The target is archaeal 30S ribosomal protein S9: MILTKGKRKEAVARAKLVKGNGIIKISGVSVELIKPVEIRELILEPVNFSNITKEIASSSNIYVNVKGGGASGQAQAARNAIAKAIAAAANSDIVRKAYMRYDRTLLIDDVRQVEPKKFLGPKARARFQTSYR

The starting binder is a nanobody (VHH): QVQLVESGGGLVQAGGSLRLSCTASGRTSSILDVAWFRQAPGKEREFLATVNLIVDFIYYMDSVKGRFTISRDKGKNTVYLQMDSLKPEDTAVYYCTAQDRRNRYKTYWGQGTQVTVSS

Modelled complex:
């Protein structure tokens, strides 16, 4: 049993990967029923990445619970959690490295906090000037 | 629509080599992944190796690792499977597949090419 966690802004996804027959559910709903198709394909990108990742997914059941954020953030968080689960199930570093070359956000949470500005340098000031425009 | 044609199969003695070709035609610009499978009589289809064409990620199953090598020729829309140190157990129909990202990751299959390895 593999447990992973993905984050995108306020959205958090927790994935459980177990031996199975290819079931993928997002908060109780089969991923195949998720609309629109662009969201479904985003979530499934780590599965469809390669025939080896499809083979791992087809021999597994993946249950993802998502909370927080909007639909796009939840999809990104789920995608991240599923990618981590598949990479862990691959039993080697090869898939993890391939995911990183393809799109690092598959494995790396985007949880960077926006720091309050303590001192405004020239670039930060320019950004504020763009706001005024 | 993508069409795949395998070629290069045939009869070879144990210890010999063959190079299979998988040539894609049609709407090939969005192919993400090409894979090789084989099926011996009375057995289930076996996944052998794959290449993700976006990052050139190649993965080999343990049964063929070290003996089989994937390569490609972008100009000819062709992926090759170089098979060395062939054994009678490698006798099967070999298939290539292609996954089309823009057609909802649909997988296309070739018709297969027979490889027979004699002892």
């Amino acid at each position: 049993m593999i447990l992973t966690k993905g984050k995108r802004k306020e959205a958090v996804a927790r994935a459980k990967l177990v031996k199975g027959n290819g079931i993928i559910k997002i908060s109780g709903v089969s991923v195949e029923l998720i609309k629109p198709v662009e969201i479904r394909e985003l979530i499934l990108e780590p599965v469809n990445f390669s025939n080896i990742t499809k083979e791992i997914a087809s021999s597994s059941n993946i249950y993802v619970n998502v909370k927080g954020g909007g639909a796009s953030g939840q999809a990104q968080a789920a995608r991240n959690a599923i990618a981590k689960a598949i990479a862990a199930a691959a039993n080697s570093d090869i898939v993890r490295k391939a995911y990183m070359r393809y799109d690092r956000t598959l494995l790396i949470d985007d949880v960077r906090q926006v720091e309050p500005k303590k001192f405004l340098g020239p670039k930060a000031r320019a950004r504020f000037q763009t706001s005024y425009r | 629509q993508v069409q795949l044609v395998e070629s290069g199969g045939g009869l070879v003695q144990a210890g010999g080599s063959l190079r299979l070709s998988c040539t894609a035609s049609g709407r090939t610009s969005s192919i993400l992944d090409v894979a090789w499978f084989r099926q011996a009589p009375g057995k289930e289809r076996e996944f052998l190796a794959t290449v993700n064409l976006i990052v050139d990620f190649i993965y080999y199953m343990d049964s063929v690792k070290g003996r089989f090598t994937i390569s490609r020729d972008k100009g000819k829309n062709t992926v090759y499977l170089q098979m060395d140190s062939l054994k009678p157990e490698d006798t099967a129909v070999y298939y290539c597949t292609a996954q089309d990202r823009r057609n909802r990751y649909k997988t296309y299959w070739g018709q297969g090419t027979q490889v027979t390895v004699s002892s």

The site is mostly helical, with target residues N48 to E55 at its center and I94 to Y102 alongside. All three binder CDRs and part of the framework meet it. Numbering is sequential along each chain. Every structure and outcome here is computed, and none is measured.

## Variant 1

Binder T97, in CDR3, only grazes target N51. What does T to N at position 97 do?

Result: Predicted affinity is about unchanged, and the starting design remains the template. N97 is just as marginal a contact, and new polar bonds from binder D33 and R101 bring no net gain.

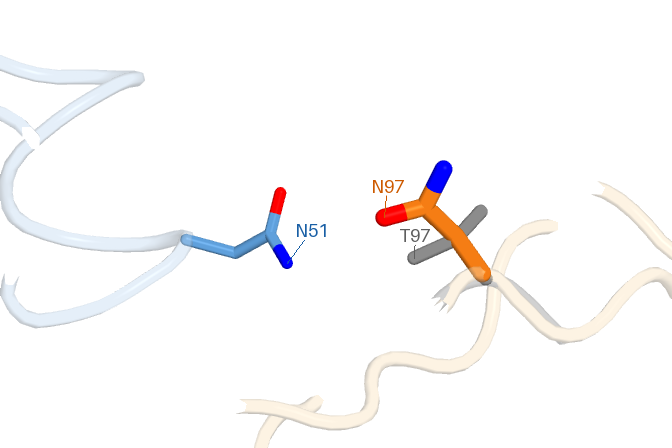
T to N at position 97 beside target N51, with the old side chain gray, the new one orange and the target blue. In every panel, a dashed line is a polar contact in that particular model; some don't hold up in repeat predictions, and the text doesn't count them.

## Variant 2

Binder Y59, in CDR2, rests against target I52. What follows from Y to K at position 59?

Result: Predicted affinity falls sharply, and the template stays. No reliable pose emerges. A charged, flexible lysine is probably a poor cover for the nonpolar I52.

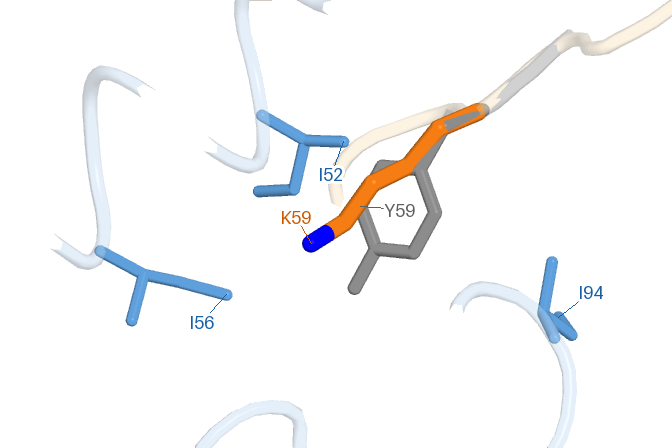
Y to K at position 59, overlaid on the template pose, with target I52, I56 and I94.

## Variant 3

Binder I54 touches target Y102, while binder F57 nestles among target F49, S50, I52, I94, V95 and A98. How do I to F at position 54 and F to Y at position 57 fare together?

Result: The pair is computed to be highly unfavorable and is dropped. The binder cannot be placed with confidence. Extra bulk at 54 or a hydroxyl in the largely nonpolar pocket could be responsible.

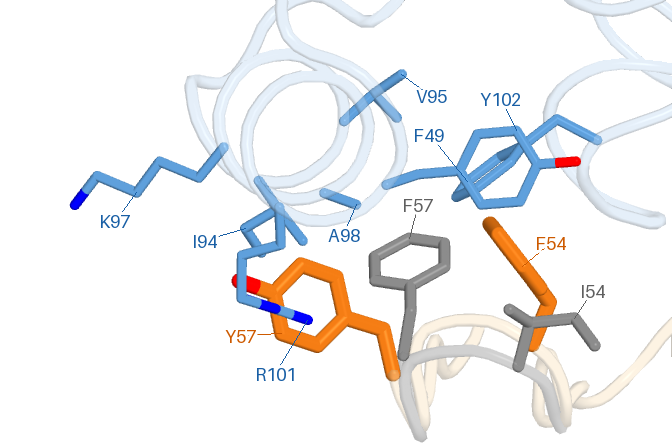
I to F at position 54 and F to Y at position 57, overlaid on the template pose, with target F49, I94, A98 and Y102.

## Variant 4

Binder D33, in CDR1, hydrogen-bonds to target S50 and the N51 backbone, and binder T107 to target K54. What about D to H at position 33 with T to L at position 107?

Result: These mutations are predicted to diminish binding greatly, so neither is kept. The pose becomes uncertain. Both replace hydrogen-bonding side chains, and either could account for the loss.

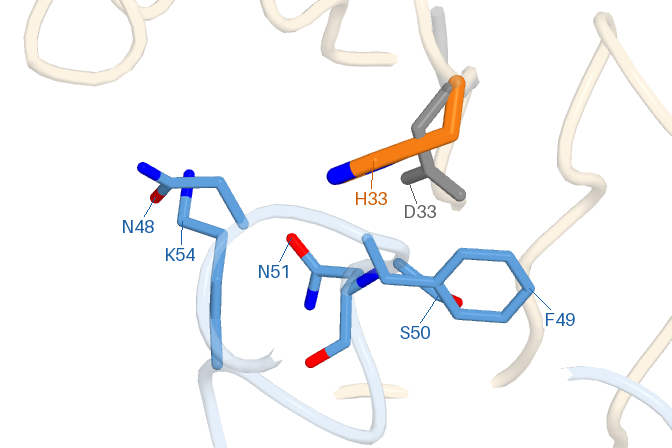
D to H at position 33, overlaid on the template pose, with target S50, N51 and K54.

## Variant 5

Binder F57 fills the pocket between target F49 and I94, and binder T97 brushes target N51. What comes of F to L at position 57 plus T to E at position 97?

Result: Predicted affinity falls steeply, leaving the template as it is. E97 gains a hydrogen bond to target N51 and a salt bridge to K54, but L57 reaches only target I94 and A98. Lost packing may outweigh the polar gains, though the two mutations are not separated here.

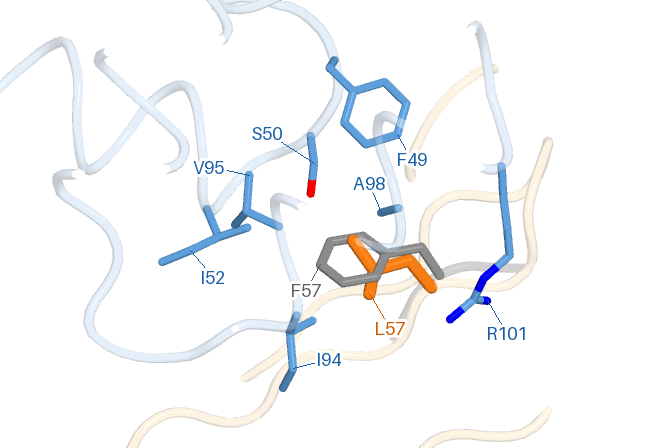
F to L at position 57, with target F49, I52, I94 and A98.

## Variant 6

Binder R104, in CDR3, leans on target V37, away from the pocket holding binder F57. What happens with F to V at position 57 and R to K at position 104?

Result: Predicted binding holds about level, and the template stays. The pose shifts, and V57 touches only target I94. K104 meets target N48 and F49, forms a salt bridge with E45, and hydrogen-bonds to Y102 and, through its own backbone, K54. These gains may offset the emptier pocket.

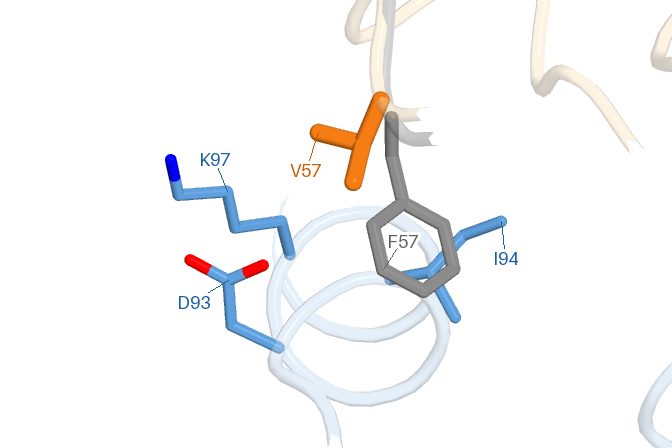
F to V at position 57, with the template overlaid on the new pose, near target D93, I94 and K97.

## Variant 7

Binder D33 bonds to target S50 and the N51 backbone. What does D to Y at position 33 do alone?

Result: It is computed to be very unfavorable and is discarded. No dependable pose is found. The large ring probably cannot fit where the short carboxylate accepts hydrogen bonds.

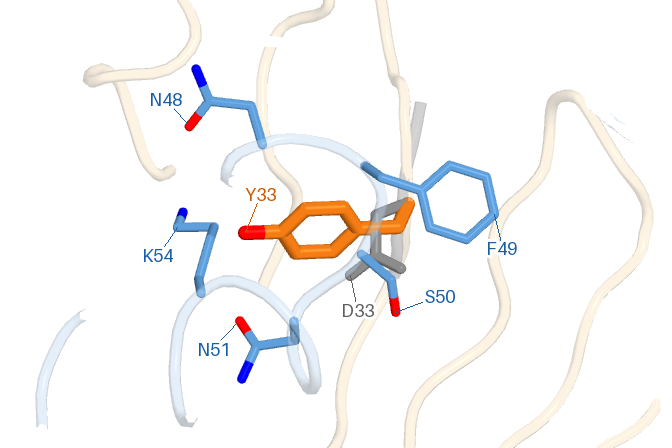
D to Y at position 33, overlaid on the template pose, with target F49, S50 and N51.

## Variant 8

Binder Y105, in CDR3, lies against target N48. How does Y to T at position 105 fare?

Result: Predicted affinity falls a long way, so the template keeps its tyrosine. The variant has no settled pose. Threonine may be too short to reach N48, or the ring may help shape CDR3.

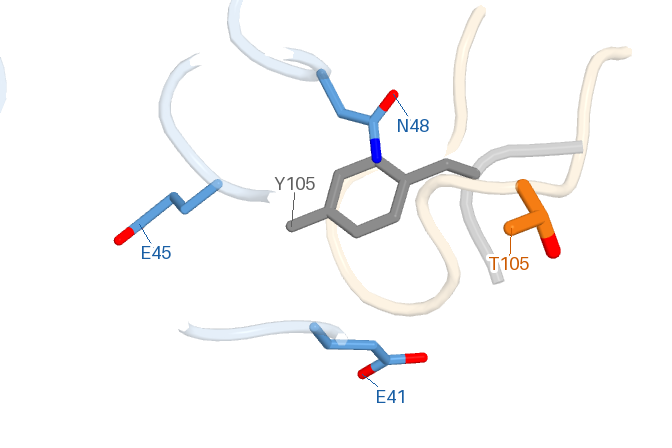
Y to T at position 105, with target E41, E45 and N48.

## Variant 9

Binder V55, in CDR2, sits against target F49, R101 and Y102. What is the effect of V to R at position 55?

Result: The mutation is predicted to diminish binding severely and is left behind. Its placement is unreliable. Arginine likely crowds the aromatic rings and brings a positive charge close to target R101.

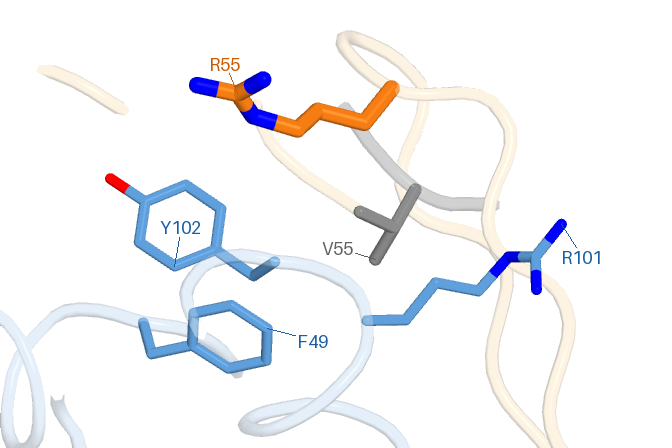
V to R at position 55, with target F49, R101 and Y102.

## Variant 10

Binder R104 contacts target V37. What does R to Q at position 104 bring?

Result: Predicted affinity rises, and this variant becomes the template. Q104 keeps the V37 contact and adds a hydrogen bond to target R40. A neutral amide plausibly suits that positive neighbor better than another arginine does.

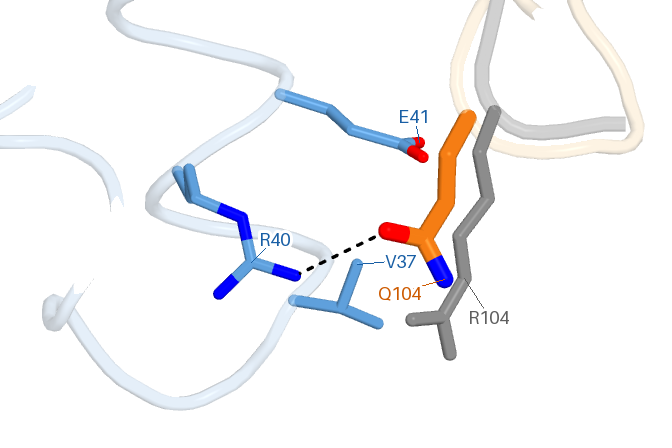
R to Q at position 104, with target V37, R40 and E41.

## Variant 11

In this template, binder D33 touches target S50 and bonds to the N51 backbone. What about D to S at position 33?

Result: Serine is computed to be strongly unfavorable, and D33 stays. No trustworthy pose appears. Since a small residue fares as poorly as a large one, aspartate's reach or charge seems to matter.

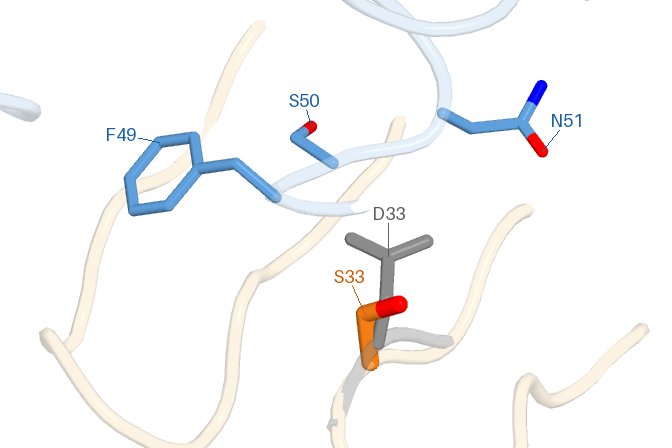
D to S at position 33, overlaid on the template pose, with target F49, S50 and N51.

## Variant 12

Binder T107, in CDR3, hydrogen-bonds to target K54. What follows from T to N at position 107?

Result: The mutation is predicted to boost binding and joins the template. N107 bonds to both target N51 and K54. The pose shifts, shedding some packing while binder D33 gains a bond to target N51. The longer amide, both donor and acceptor, probably bridges two partners more easily than threonine.

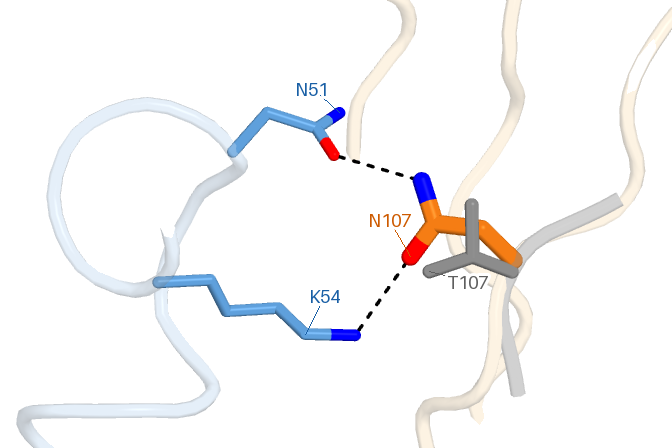
T to N at position 107, with the template overlaid on the new pose, near target N51 and K54.

## Variant 13

Binder D33 now bonds to target S50 and N51, and binder N52, in CDR2, to the backbone of target F49. How do D to S at position 33 and N to S at position 52 fare?

Result: Predicted affinity falls heavily, and the template is unchanged. The pose is unresolved. Serine at 33 is costly alone in variant 11, so little can be concluded about position 52.

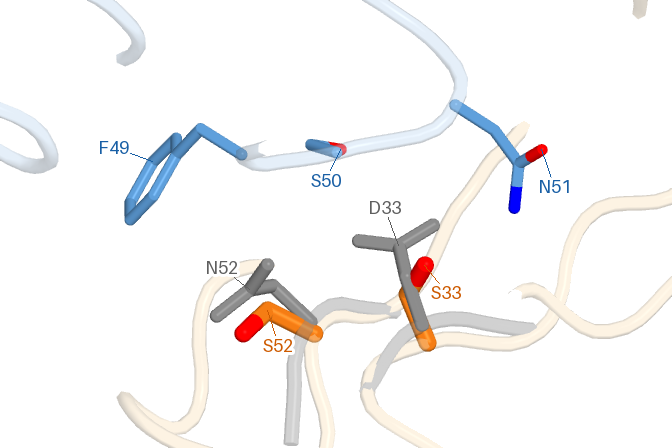
D to S at position 33 and N to S at position 52, overlaid on the template pose, with target F49, S50 and N51.

## Variant 14

Binder F57 contacts target F49, S50, I52, I94 and A98. What does F to L at position 57 do by itself?

Result: Leucine is predicted to diminish binding greatly, so F57 stays. L57 retains only target I94, suggesting that it cannot span the pocket as the ring does. The valine tolerated in variant 6 comes with a second mutation and a shifted pose, which may compensate.

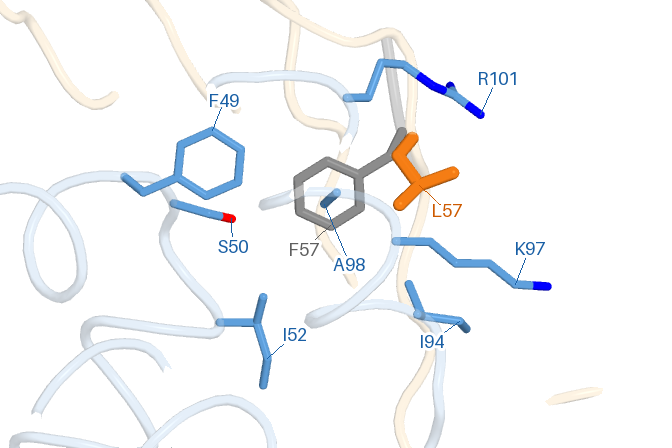
F to L at position 57, with target F49, S50, I52, I94 and A98.

## Variant 15

Binder K106 skims target K54, while binder N107 bonds to target N51 and K54. What comes of K to T at position 106 with N to S at position 107?

Result: The combination is computed to be highly unfavorable and is not adopted. T106 makes no lasting contact, and S107 bonds only to target K54. Binder Y105 also loses its backbone bond to K54. The broken bridge to N51 likely contributes, though position 106 may share the blame.

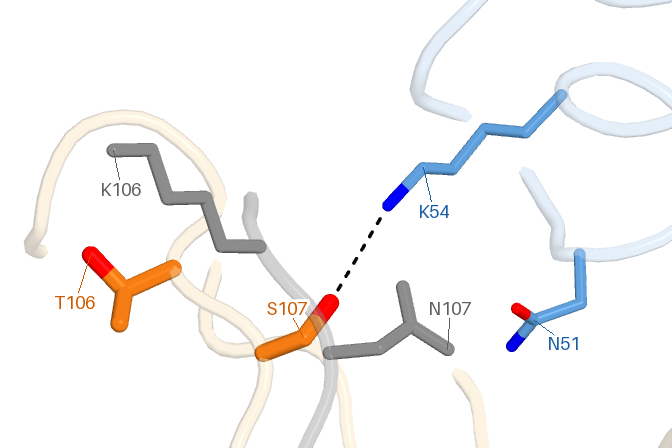
K to T at position 106 and N to S at position 107, with target N51 and K54.

## Variant 16

In CDR3, binder Q99 bonds to the backbone of target N48 and touches K54, while binder R102 has no consistent target contact. What happens with Q to I at position 99 and R to E at position 102?

Result: Predicted affinity rises, and both mutations enter the template. I99 gives up the hydrogen bond but fits against target S50, N51 and K54, while E102 also lacks a stable contact. Broader packing is a plausible cause, but the charge reversal could also help, and neither is tested alone.

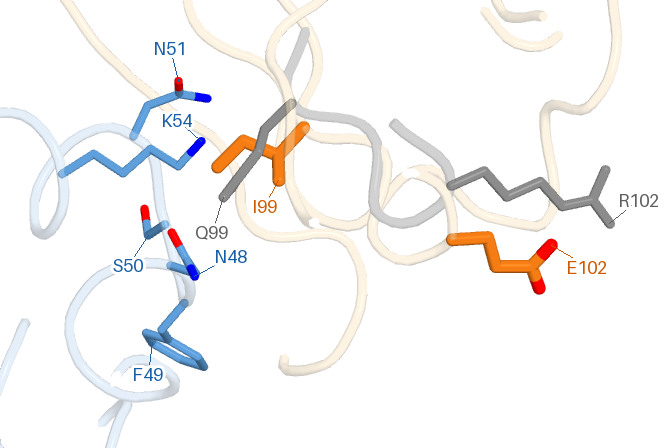
Q to I at position 99 and R to E at position 102, with target N48, S50, N51 and K54.

## The final design

The best design overall is variant 16: QVQLVESGGGLVQAGGSLRLSCTASGRTSSILDVAWFRQAPGKEREFLATVNLIVDFIYYMDSVKGRFTISRDKGKNTVYLQMDSLKPEDTAVYYCTAIDRENQYKNYWGQGTQVTVSS

It carries I99, E102, Q104 and N107, all in CDR3. Its predicted affinity is far above that of the start, and its interface is modelled with confidence.

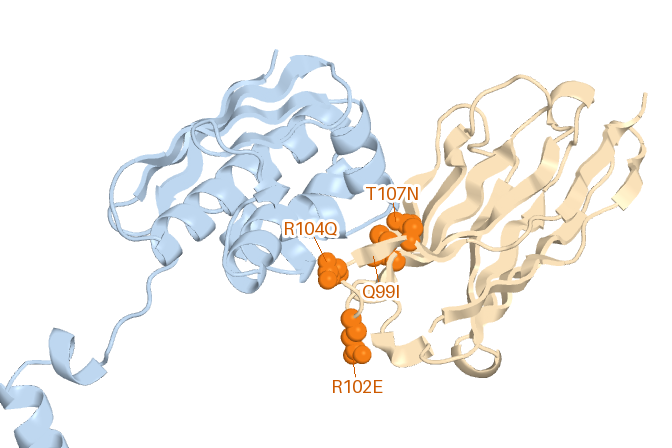
The final complex, with the target pale blue, the binder pale orange and the mutated side chains as orange spheres.

## What does this target want from a binder?

The predictions favor a nonpolar CDR2 patch beside a network of hydrogen bonds. In the patch, binder F57 spans the pocket formed by target F49, I52, I94 and A98. A compact valine at 55 meets target F49 and Y102, and tyrosine at 59 covers target I52. In the network, aspartate at 33 holds target S50 and N51, and asparagine at 107 links target N51 and K54. Elsewhere in CDR3, they favor tyrosine at 105 against target N48, neutral glutamine at 104 beside target R40, and I99 with E102 as a pair.

They disfavor replacing binder D33, putting positive side chains at 55 or 59, and shrinking the rings at 57 or 105 without making up the contacts elsewhere.